# Editing an antibody against flagellar rod protein FlaI

A tryptophan, the only one in the target sequence, sits on a helix at the site considered here. The target is flagellar rod protein FlaI from Vibrio sp. 10N.286.49.B3, and the binder is an antibody Fv. None of these antibodies has been made or tested; their structures and binding effects are all computed.

Target sequence: MDELNQLRDLDHQLMTKLHQSEINSEEISVLVDTREQRLNSILSKLAQDPSLKSCPQWHEAVVRTKTLLELMESETQRAGQALVKYRHGNKSVQQYKKFL

Starting design: VH: EVQLLESGPELVRLGASVKVSCKASGYTFTDGSMYWVKQSHGKSLEWIGYILVGKGKISYNQKFKGKATLTVDKSSSTAFMHLNSLTSEDSAVYYCARKLYDSDSGEEDYYWGQGTSVTVSS VL: DIVMTQAAPSVPVTPGESVSISCRSSKSFSISLGLTLLYWFLQRPGQSPQLLIYRDSNRASGVPDRFSGSGSGTAFTLRISKVEAEDVGVYYCMQSLLDPATFGGGTKLDVK

Structure prediction before any mutation:
Amino acid sequence: MDELNQLRDLDHQLMTKLHQSEINSEEISVLVDTREQRLNSILSKLAQDPSLKSCPQWHEAVVRTKTLLELMESETQRAGQALVKYRHGNKSVQQYKKFL
Amino acid sequence: EVQLLESGPELVRLGASVKVSCKASGYTFTDGSMYWVKQSHGKSLEWIGYILVGKGKISYNQKFKGKATLTVDKSSSTAFMHLNSLTSEDSAVYYCARKLYDSDSGEEDYYWGQGTSVTVSS
Amino acid sequence: DIVMTQAAPSVPVTPGESVSISCRSSKSFSISLGLTLLYWFLQRPGQSPQLLIYRDSNRASGVPDRFSGSGSGTAFTLRISKVEAEDVGVYYCMQSLLDPATFGGGTKLDVK
């Protein structure tokens, strides 16, 4: 539960950064890496007790993750060459686009 | 090495009950859940439910509520699945399974029992 | 429940050829950022299932690199390059994003 709230707060930070007029690719990369670590902890707990998927925070995380990925895709297209280096040099962003 | 050893094949009558066992070794039995899976002949796999061994918390797939009852005996490191009021639709192979997730590496794996064939005769 | 559909019940293949096995979900849940909880299992004749691919594209321990997974949206693919005789069996996809976890109907790889 608390880890899902921490993920929510991290995701709101990501969304805020992606809405800024000038996107810092290193900042996004750090937040994405942190998100992966938190999600690994959550998935480990879900492997032990899948009933945690019944909580509203899990469903919210699923929906929010889709929204976040759409935002990352939109910002890549909108920013053009400013994000091309980020996409090619940051595997995490390419992976997110791949798994839509 | 993780091993899950299930009880042997069962031939049972319509309306009877059966209890399948799954003895675990090679890991701390109370760490995490034991899962149960049904595979009907020529059909896919279905999750029946699981029991969180340490706490005894049980969750069933809605399809199997009232049909299956999951228990554990911690002293023998054995999980059990009890099926009641058997019909021909209960004829299947039943697996116990354990999920592993390494929180450091993100690696996953599954360990499965060898399967228990249950045949319901009219 | 999320329905997982494997449209091909069997796929014939000659050893040394490559093959793709398809899986489609009734709900779009390919939400990356680590939440593409799509799995592939192999069940060889007379054996229990074994995990091949976890979270769409990650090979399980001991799985040869000729196996690879990919997908997006509602469509997922397991690819097997240079098929070997030992690859015979039934391949199942499974989603674990929403309870209950659900399997596809299976695709038999018919190695000739």
């Amino acid at each position: 539960m608390d880890e899902l709230n921490q993920l929510r707060d991290l995701d709101h930070q990501l969304m805020t950064k992606l809405h800024q007029s000038e996107i810092n690719s290193e900042e996004i990369s750090v937040l994405v890496d942190t998100r992966e670590q938190r999600l690994n902890s959550i998935l480990s707990k879900l492997a032990q007790d899948p009933s945690l998927k019944s909580c509203p925070q899990w469903h919210e995380a699923v929906v929010r993750t889709k929204t976040l990925l759409e935002l990352m895709e939109s910002e890549t297209q909108r920013a053009g060459q400013a994000l091309v280096k980020y996409r090619h040099g940051n595997k995490s962003v390419q992976q997110y686009k791949k798994f839509l | 090495e993780v091993q899950l050893l299930e009880s042997g094949p069962e031939l049972v009558r319509l309306g009877a009950s059966v209890k399948v066992s799954c003895k675990a070794s090679g890991y701390t039995f109370t760490d995490g859940s034991m899962y149960w899976v049904k595979q009907s002949h020529g059909k896919s796999l279905e999750w029946i439910g699981y029991i969180l061994v340490g706490k005894g918390k049980i969750s069933y797939n809605q399809k199997f509520k009232g049909k299956a009852t999951l228990t554990v005996d911690k002293s023998s490191s054995t999980a059990f699945m009890h099926l009641n009021s058997l019909t021909s639709e209960d004829s299947a192979v039943y697996y116990c399974a354990r999920k592993l997730y390494d929180s450091d590496s993100g690696e996953e794996d599954y360990y499965w029992g060898q399967g228990t064939s249950v045949t319901v005769s009219s | 429940d999320i329905v997982m559909t494997q449209a091909a019940p069997s796929v014939p293949v000659t050893p040394g050829e490559s093959v793709s096995i398809s899986c489609r979900s009734s709900k779009s849940f390919s939400i990356s950022l680590g939440l593409t909880l799509l799995y592939w299992f192999l069940q060889r004749p007379g054996q229990s299932p074994q995990l091949l691919i976890y979270r769409d594209s990650n090979r399980a321990s001991g799985v040869p690199d000729r196996f690879s997974g990919s997908g997006s949206g509602t469509a997922f693919t397991l690819r097997i390059s240079k098929v070997e005789a030992e690859d015979v069996g039934v391949y199942y996809c499974m989603q674990s994003l929403l309870d209950p976890a659900t399997f596809g109907g299976g695709t038999k790889l018919d190695v000739k």

Numbering runs sequentially along each chain. Each trial edits the working design, the best so far, and is compared with it.

## Trial 1: heavy-chain Leu52Val, light-chain Leu33Pro

Does this pair help, hurt or make no difference?

Prediction: It helps, and both edits are kept.

In CDR-H2, the smaller valine still packs against target Asp49. In CDR-L1, proline trades leucine's contacts with target Arg35, Thr65, Leu68 and Met72 for Leu69 and Tyr96. The pose shifts, and heavy-chain Lys55 gains a salt bridge to target Asp49. Neither edit can be credited alone.

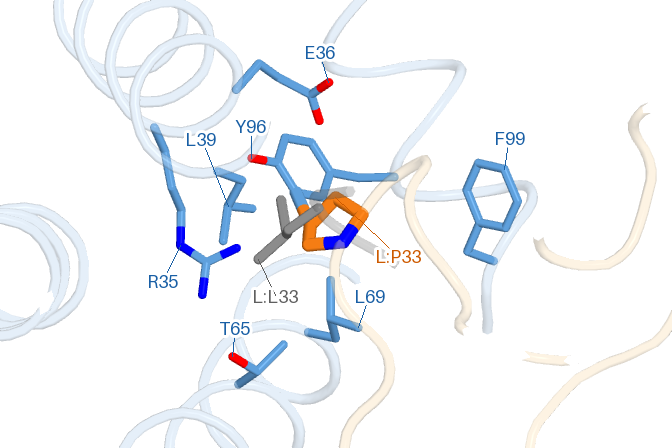
Light-chain Leu33Pro, old side chain gray and new orange, with target residues including Arg35, Leu69 and Tyr96 in blue. Each close-up shows one of several predicted models, with close polar atoms joined by dashes; the text follows the consensus of the predictions, so the two can differ.

## Trial 2: heavy-chain Tyr50Gln

Does this variant bind worse than the working design?

Prediction: Yes, it is worse.

This CDR-H2 tyrosine rests against target Pro50 and Ser51 and hydrogen-bonds to the Ser51 backbone. Glutamine keeps only the proline contact. Aromatic rings pack well against proline, and a flexible amide is probably a poor substitute.

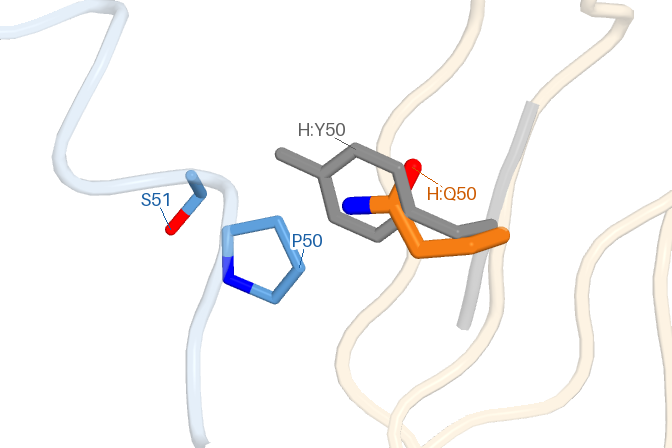
Heavy-chain Tyr50Gln with target Pro50 and Ser51.

## Trial 3: heavy-chain Lys55Tyr, light-chain Leu35Asn

How does this pair compare with the working design?

Prediction: It probably underperforms by a wide margin.

The edits remove the charge that pairs with target Asp49 and put a polar group where leucine meets target Leu39 and Leu43. Either could be costly, but the variant cannot be placed reliably, so its contacts are unknown.

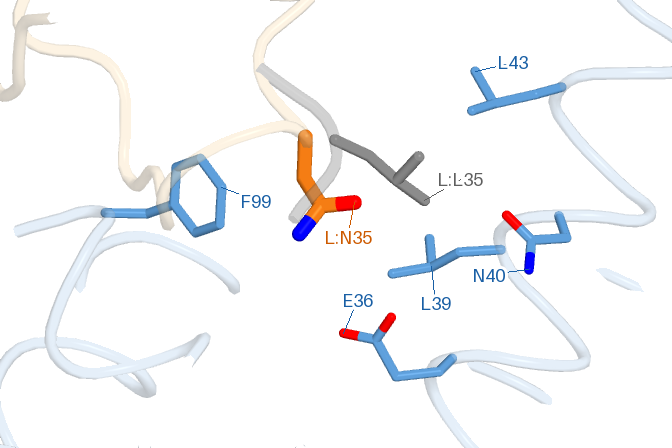
Light-chain Leu35Asn, overlaid on the earlier pose, with target Leu39 and Leu43.

## Trial 4: heavy-chain Tyr50Met

How does binding shift, if at all?

Prediction: It shifts sharply downward.

Methionine still touches target Pro50 and Ser51 but loses the backbone hydrogen bond. The pose moves, and heavy-chain Lys55 parts from target Asp49. Hydrophobic bulk alone apparently cannot replace tyrosine's ring and hydroxyl.

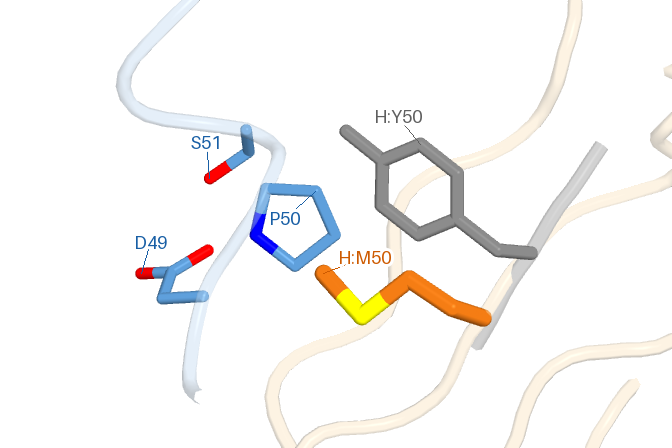
Heavy-chain Tyr50Met with target Asp49, Pro50 and Ser51.

## Trial 5: light-chain Pro33Trp and Ser96Lys

Are these edits helpful, harmful or neutral?

Prediction: They are very harmful.

Beforehand, the proline contacts target Leu69 and Tyr96, and the CDR-L3 serine's backbone bonds to target Lys53. No trustworthy pose emerges afterward. Tryptophan may be too bulky, or the new lysine may repel target Lys53.

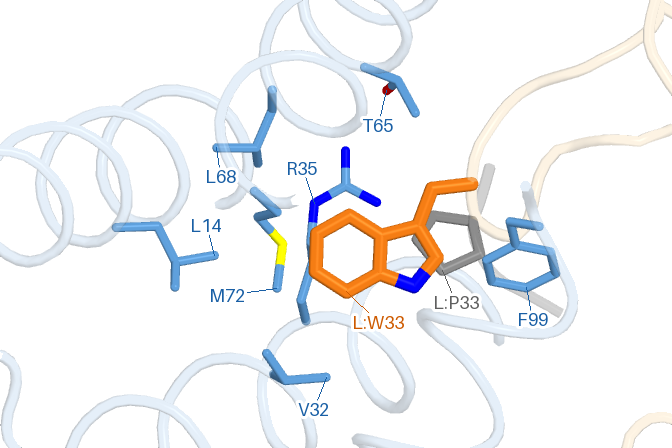
Light-chain Pro33Trp with target Arg35, Thr65, Leu68 and Met72.

## Trial 6: light-chain Asp99Leu

Is this variant a weaker binder than the working design?

Prediction: Yes, much weaker.

The CDR-L3 aspartate lies against target Lys53. Leucine has a similar shape but no charge, so the loss may be electrostatic, though the new pose is too uncertain to confirm that.

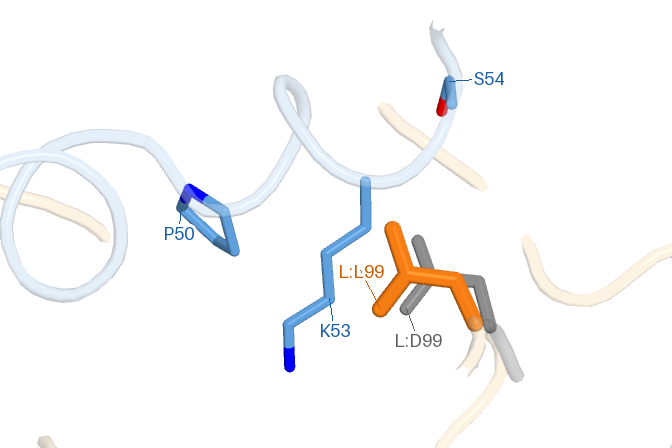
Light-chain Asp99Leu, overlaid on the earlier pose, with target Pro50, Lys53 and Ser54.

## Trial 7: heavy-chain Ser103Asp

How does this variant measure up to the working design?

Prediction: It probably outperforms it, and the edit is kept.

In CDR-H3, serine only grazes target Ser44, whereas aspartate, a good acceptor, hydrogen-bonds to it. That bond plausibly explains the gain. Elsewhere, light-chain Arg55 reaches target Leu43, while light-chain Leu98 leaves target His59.

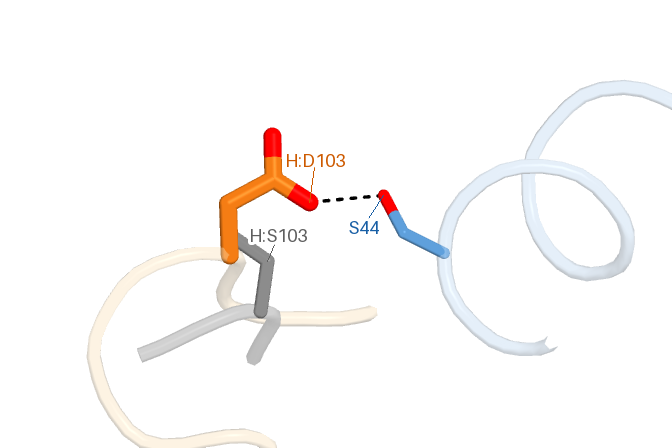
Heavy-chain Ser103Asp with target Ser44.

## Trial 8: heavy-chain Tyr50Asn and Val52Ala

Which way, if any, does binding move?

Prediction: It moves downward.

Asparagine keeps target Pro50 but loses Ser51, while alanine still touches target Asp49. Heavy-chain Lys55 and Lys57 lose their bonds to target Asp49 and Ser51, respectively. Shrinking both side chains seems to loosen CDR-H2's hold.

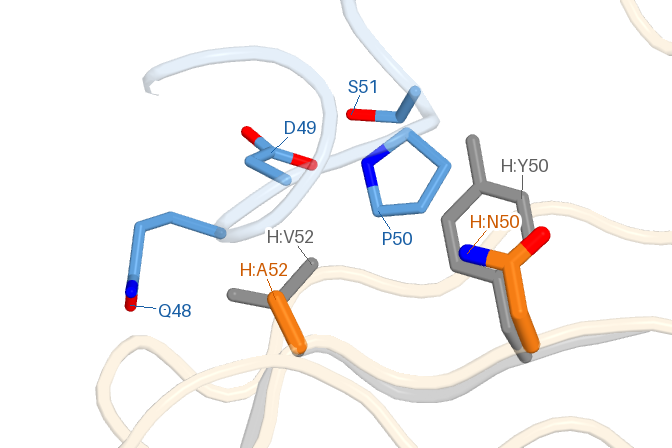
Heavy-chain Tyr50Asn and Val52Ala, the old binder overlaid on the new pose, with target Asp49, Pro50 and Ser51.

## Trial 9: heavy-chain Tyr35Asp

Does this edit help, hurt or change nothing?

Prediction: It hurts.

This CDR-H1 tyrosine is a second ring against target Pro50. The short, charged aspartate finds no lasting contact, probably leaving the proline less covered. Heavy-chain Ser33 also loses its bond to the target Gln48 backbone.

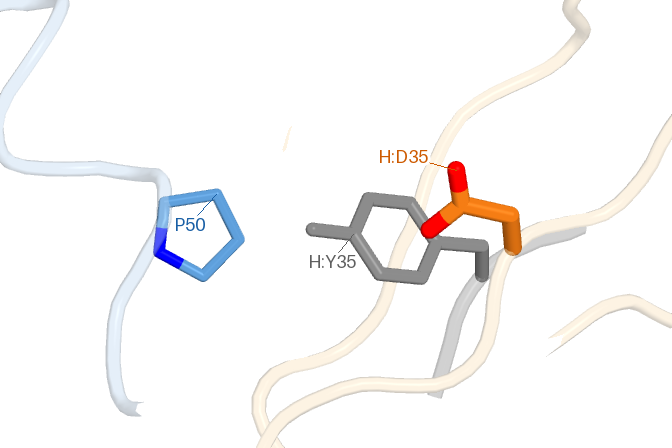
Heavy-chain Tyr35Asp with target Pro50.

## Trial 10: heavy-chain Gly32Gln and Ser33Gly, light-chain Ser30Ala

Is binding worse with these edits?

Prediction: Yes, it is worse.

Glycine gives up serine's hydrogen bond to the target Gln48 backbone and its packing against Pro50. The other two positions only brush the target, before and after. The missing hydroxyl is a plausible cause but is not isolated, and light-chain Asp99 also loses a salt bridge to target Lys53.

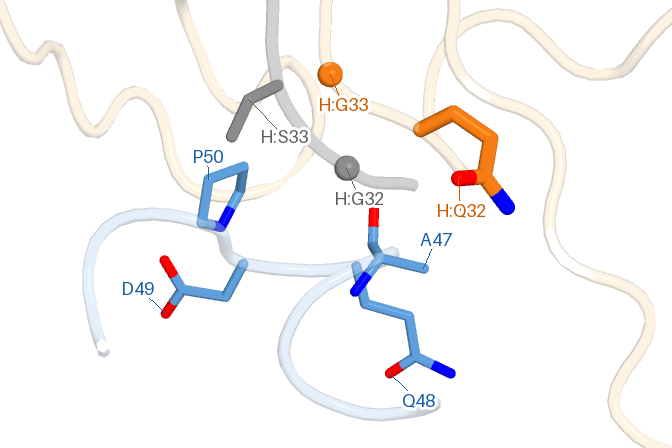
Heavy-chain Ser33Gly and Gly32Gln with target Ala47, Gln48 and Pro50.

## Trial 11: heavy-chain Gly32Phe and Asp103Ser, light-chain Ile31Arg

How does this combination fare against the working design?

Prediction: It probably underperforms.

The isoleucine nestles against target Trp58, Ala61 and Val62, a nonpolar patch that likely suits a charge poorly. In a shifted pose, arginine pairs with target Glu73 instead. Phenylalanine gains packing against target Gln48, and serine trades the bond to target Ser44 for one from its backbone to Asn40. These effects cannot be separated.

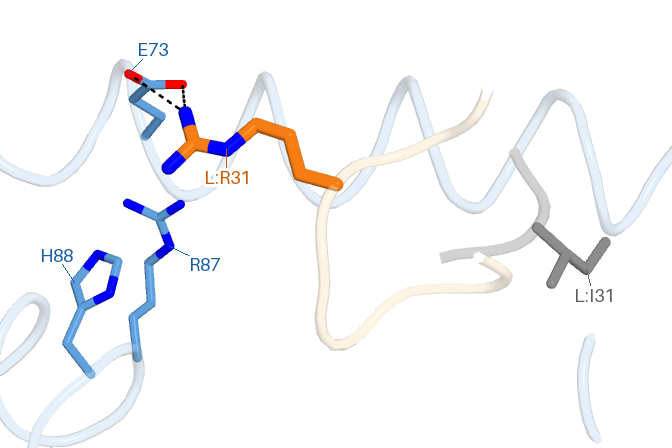
Light-chain Ile31Arg, the old binder overlaid on the new pose, with target Glu73, Arg87 and His88.

## Trial 12: heavy-chain Val52Ile

Does binding shift, and if so, how?

Prediction: It shifts downward.

Isoleucine keeps target Asp49 and adds Pro50, but contacts elsewhere with target Gln48, Lys53 and Trp58 disappear. One extra carbon may be enough to nudge other loops out of place.

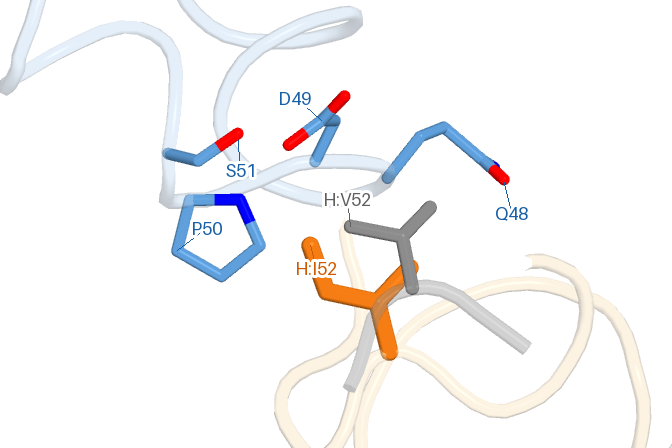
Heavy-chain Val52Ile with target Asp49 and Pro50.

## Trial 13: heavy-chain Tyr101Phe, light-chain Phe29Leu and Ser32Gly

Would you rate these edits helpful, harmful or neutral?

Prediction: They help, and all three are kept.

Phenylalanine preserves tyrosine's packing against target Leu43, Ser44 and Ala47. Leucine drops a faint contact with target Val62, and glycine gives up a hydrogen bond to target Glu36. Light-chain Pro33, Leu35 and Leu37 gain target Met72, Glu36 and Trp58, respectively, although some other light-chain contacts go. CDR-L1 may settle more snugly, but no single edit earns the credit.

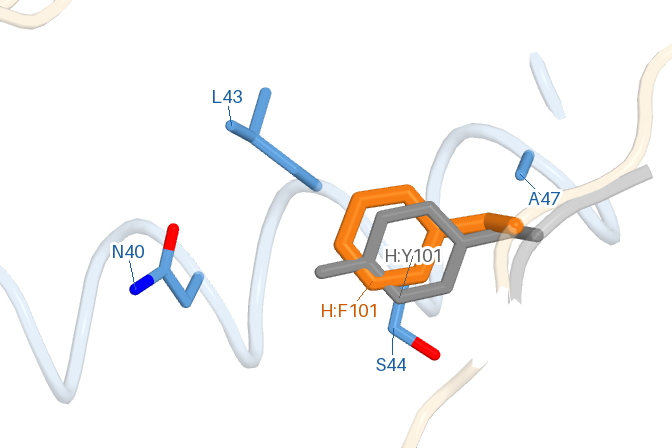
Heavy-chain Tyr101Phe, the old binder overlaid on the new pose, with target Leu43, Ser44 and Ala47.

## Trial 14: heavy-chain Asp31Thr and Phe101Arg, light-chain Ser96Gly

Is this variant worse than the working design?

Prediction: No, it is about equivalent, and the working design stays.

Arginine covers the same target residues as phenylalanine and adds hydrogen bonds to target Asn40 and Ser44. Glycine retains only the backbone bond to target Lys53, and threonine, like aspartate, skims target Gln48. With some packing lost elsewhere, gains and losses may cancel.

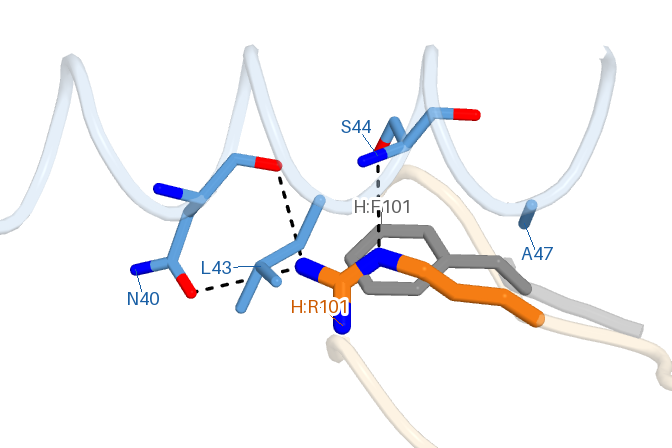
Heavy-chain Phe101Arg with target Asn40, Leu43, Ser44 and Ala47.

## Trial 15: light-chain Gly34Ser

How does this variant compare with the working design?

Prediction: It probably matches it, so the edit is not kept.

Glycine makes no stable contact, while serine hydrogen-bonds to target Glu36. The new bond may merely replace bonds both groups would make with water.

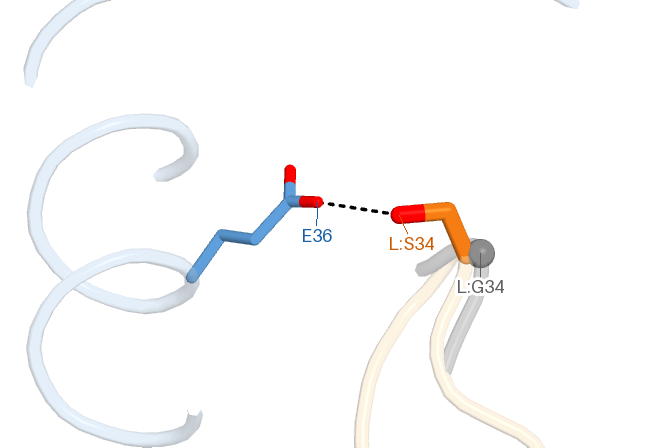
Light-chain Gly34Ser with target Glu36.

## The final design

The design from trial 13 is the best overall and is predicted to bind far better than the start. It carries heavy-chain Leu52Val, Tyr101Phe and Ser103Asp, with light-chain Phe29Leu, Ser32Gly and Leu33Pro.

Final design: VH: EVQLLESGPELVRLGASVKVSCKASGYTFTDGSMYWVKQSHGKSLEWIGYIVVGKGKISYNQKFKGKATLTVDKSSSTAFMHLNSLTSEDSAVYYCARKLFDDDSGEEDYYWGQGTSVTVSS VL: DIVMTQAAPSVPVTPGESVSISCRSSKSLSIGPGLTLLYWFLQRPGQSPQLLIYRDSNRASGVPDRFSGSGSGTAFTLRISKVEAEDVGVYYCMQSLLDPATFGGGTKLDVK

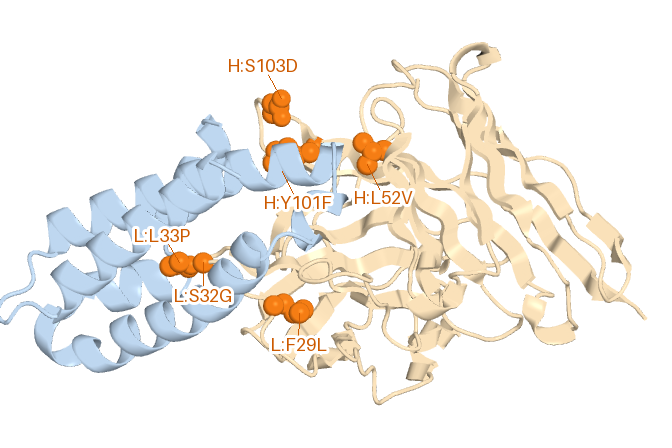
The final complex, target pale blue and binder pale orange, with side chains that differ from the start as orange spheres.

## What this target wants

Around target Gln48 to Ser51, the predictions favor heavy-chain tyrosines at 35 and 50, serine at 33, a compact valine at 52 and a positive charge at 55. Near target Leu43 and Ser44, they favor a large packing side chain at heavy-chain 101 and aspartate at 103.

On the light chain, the favored design sets nonpolar Ile31, Pro33, Leu35 and Leu37 against the helical surface around target Trp58, and acidic Asp99 beside target Lys53.

The predictions argue against replacing the two tyrosines, enlarging the valine or making light-chain Asp99 hydrophobic. Less certainly, they disfavor polar or bulky replacements at the nonpolar CDR-L1 positions. An extra hydrogen bond does not by itself ensure better predicted binding.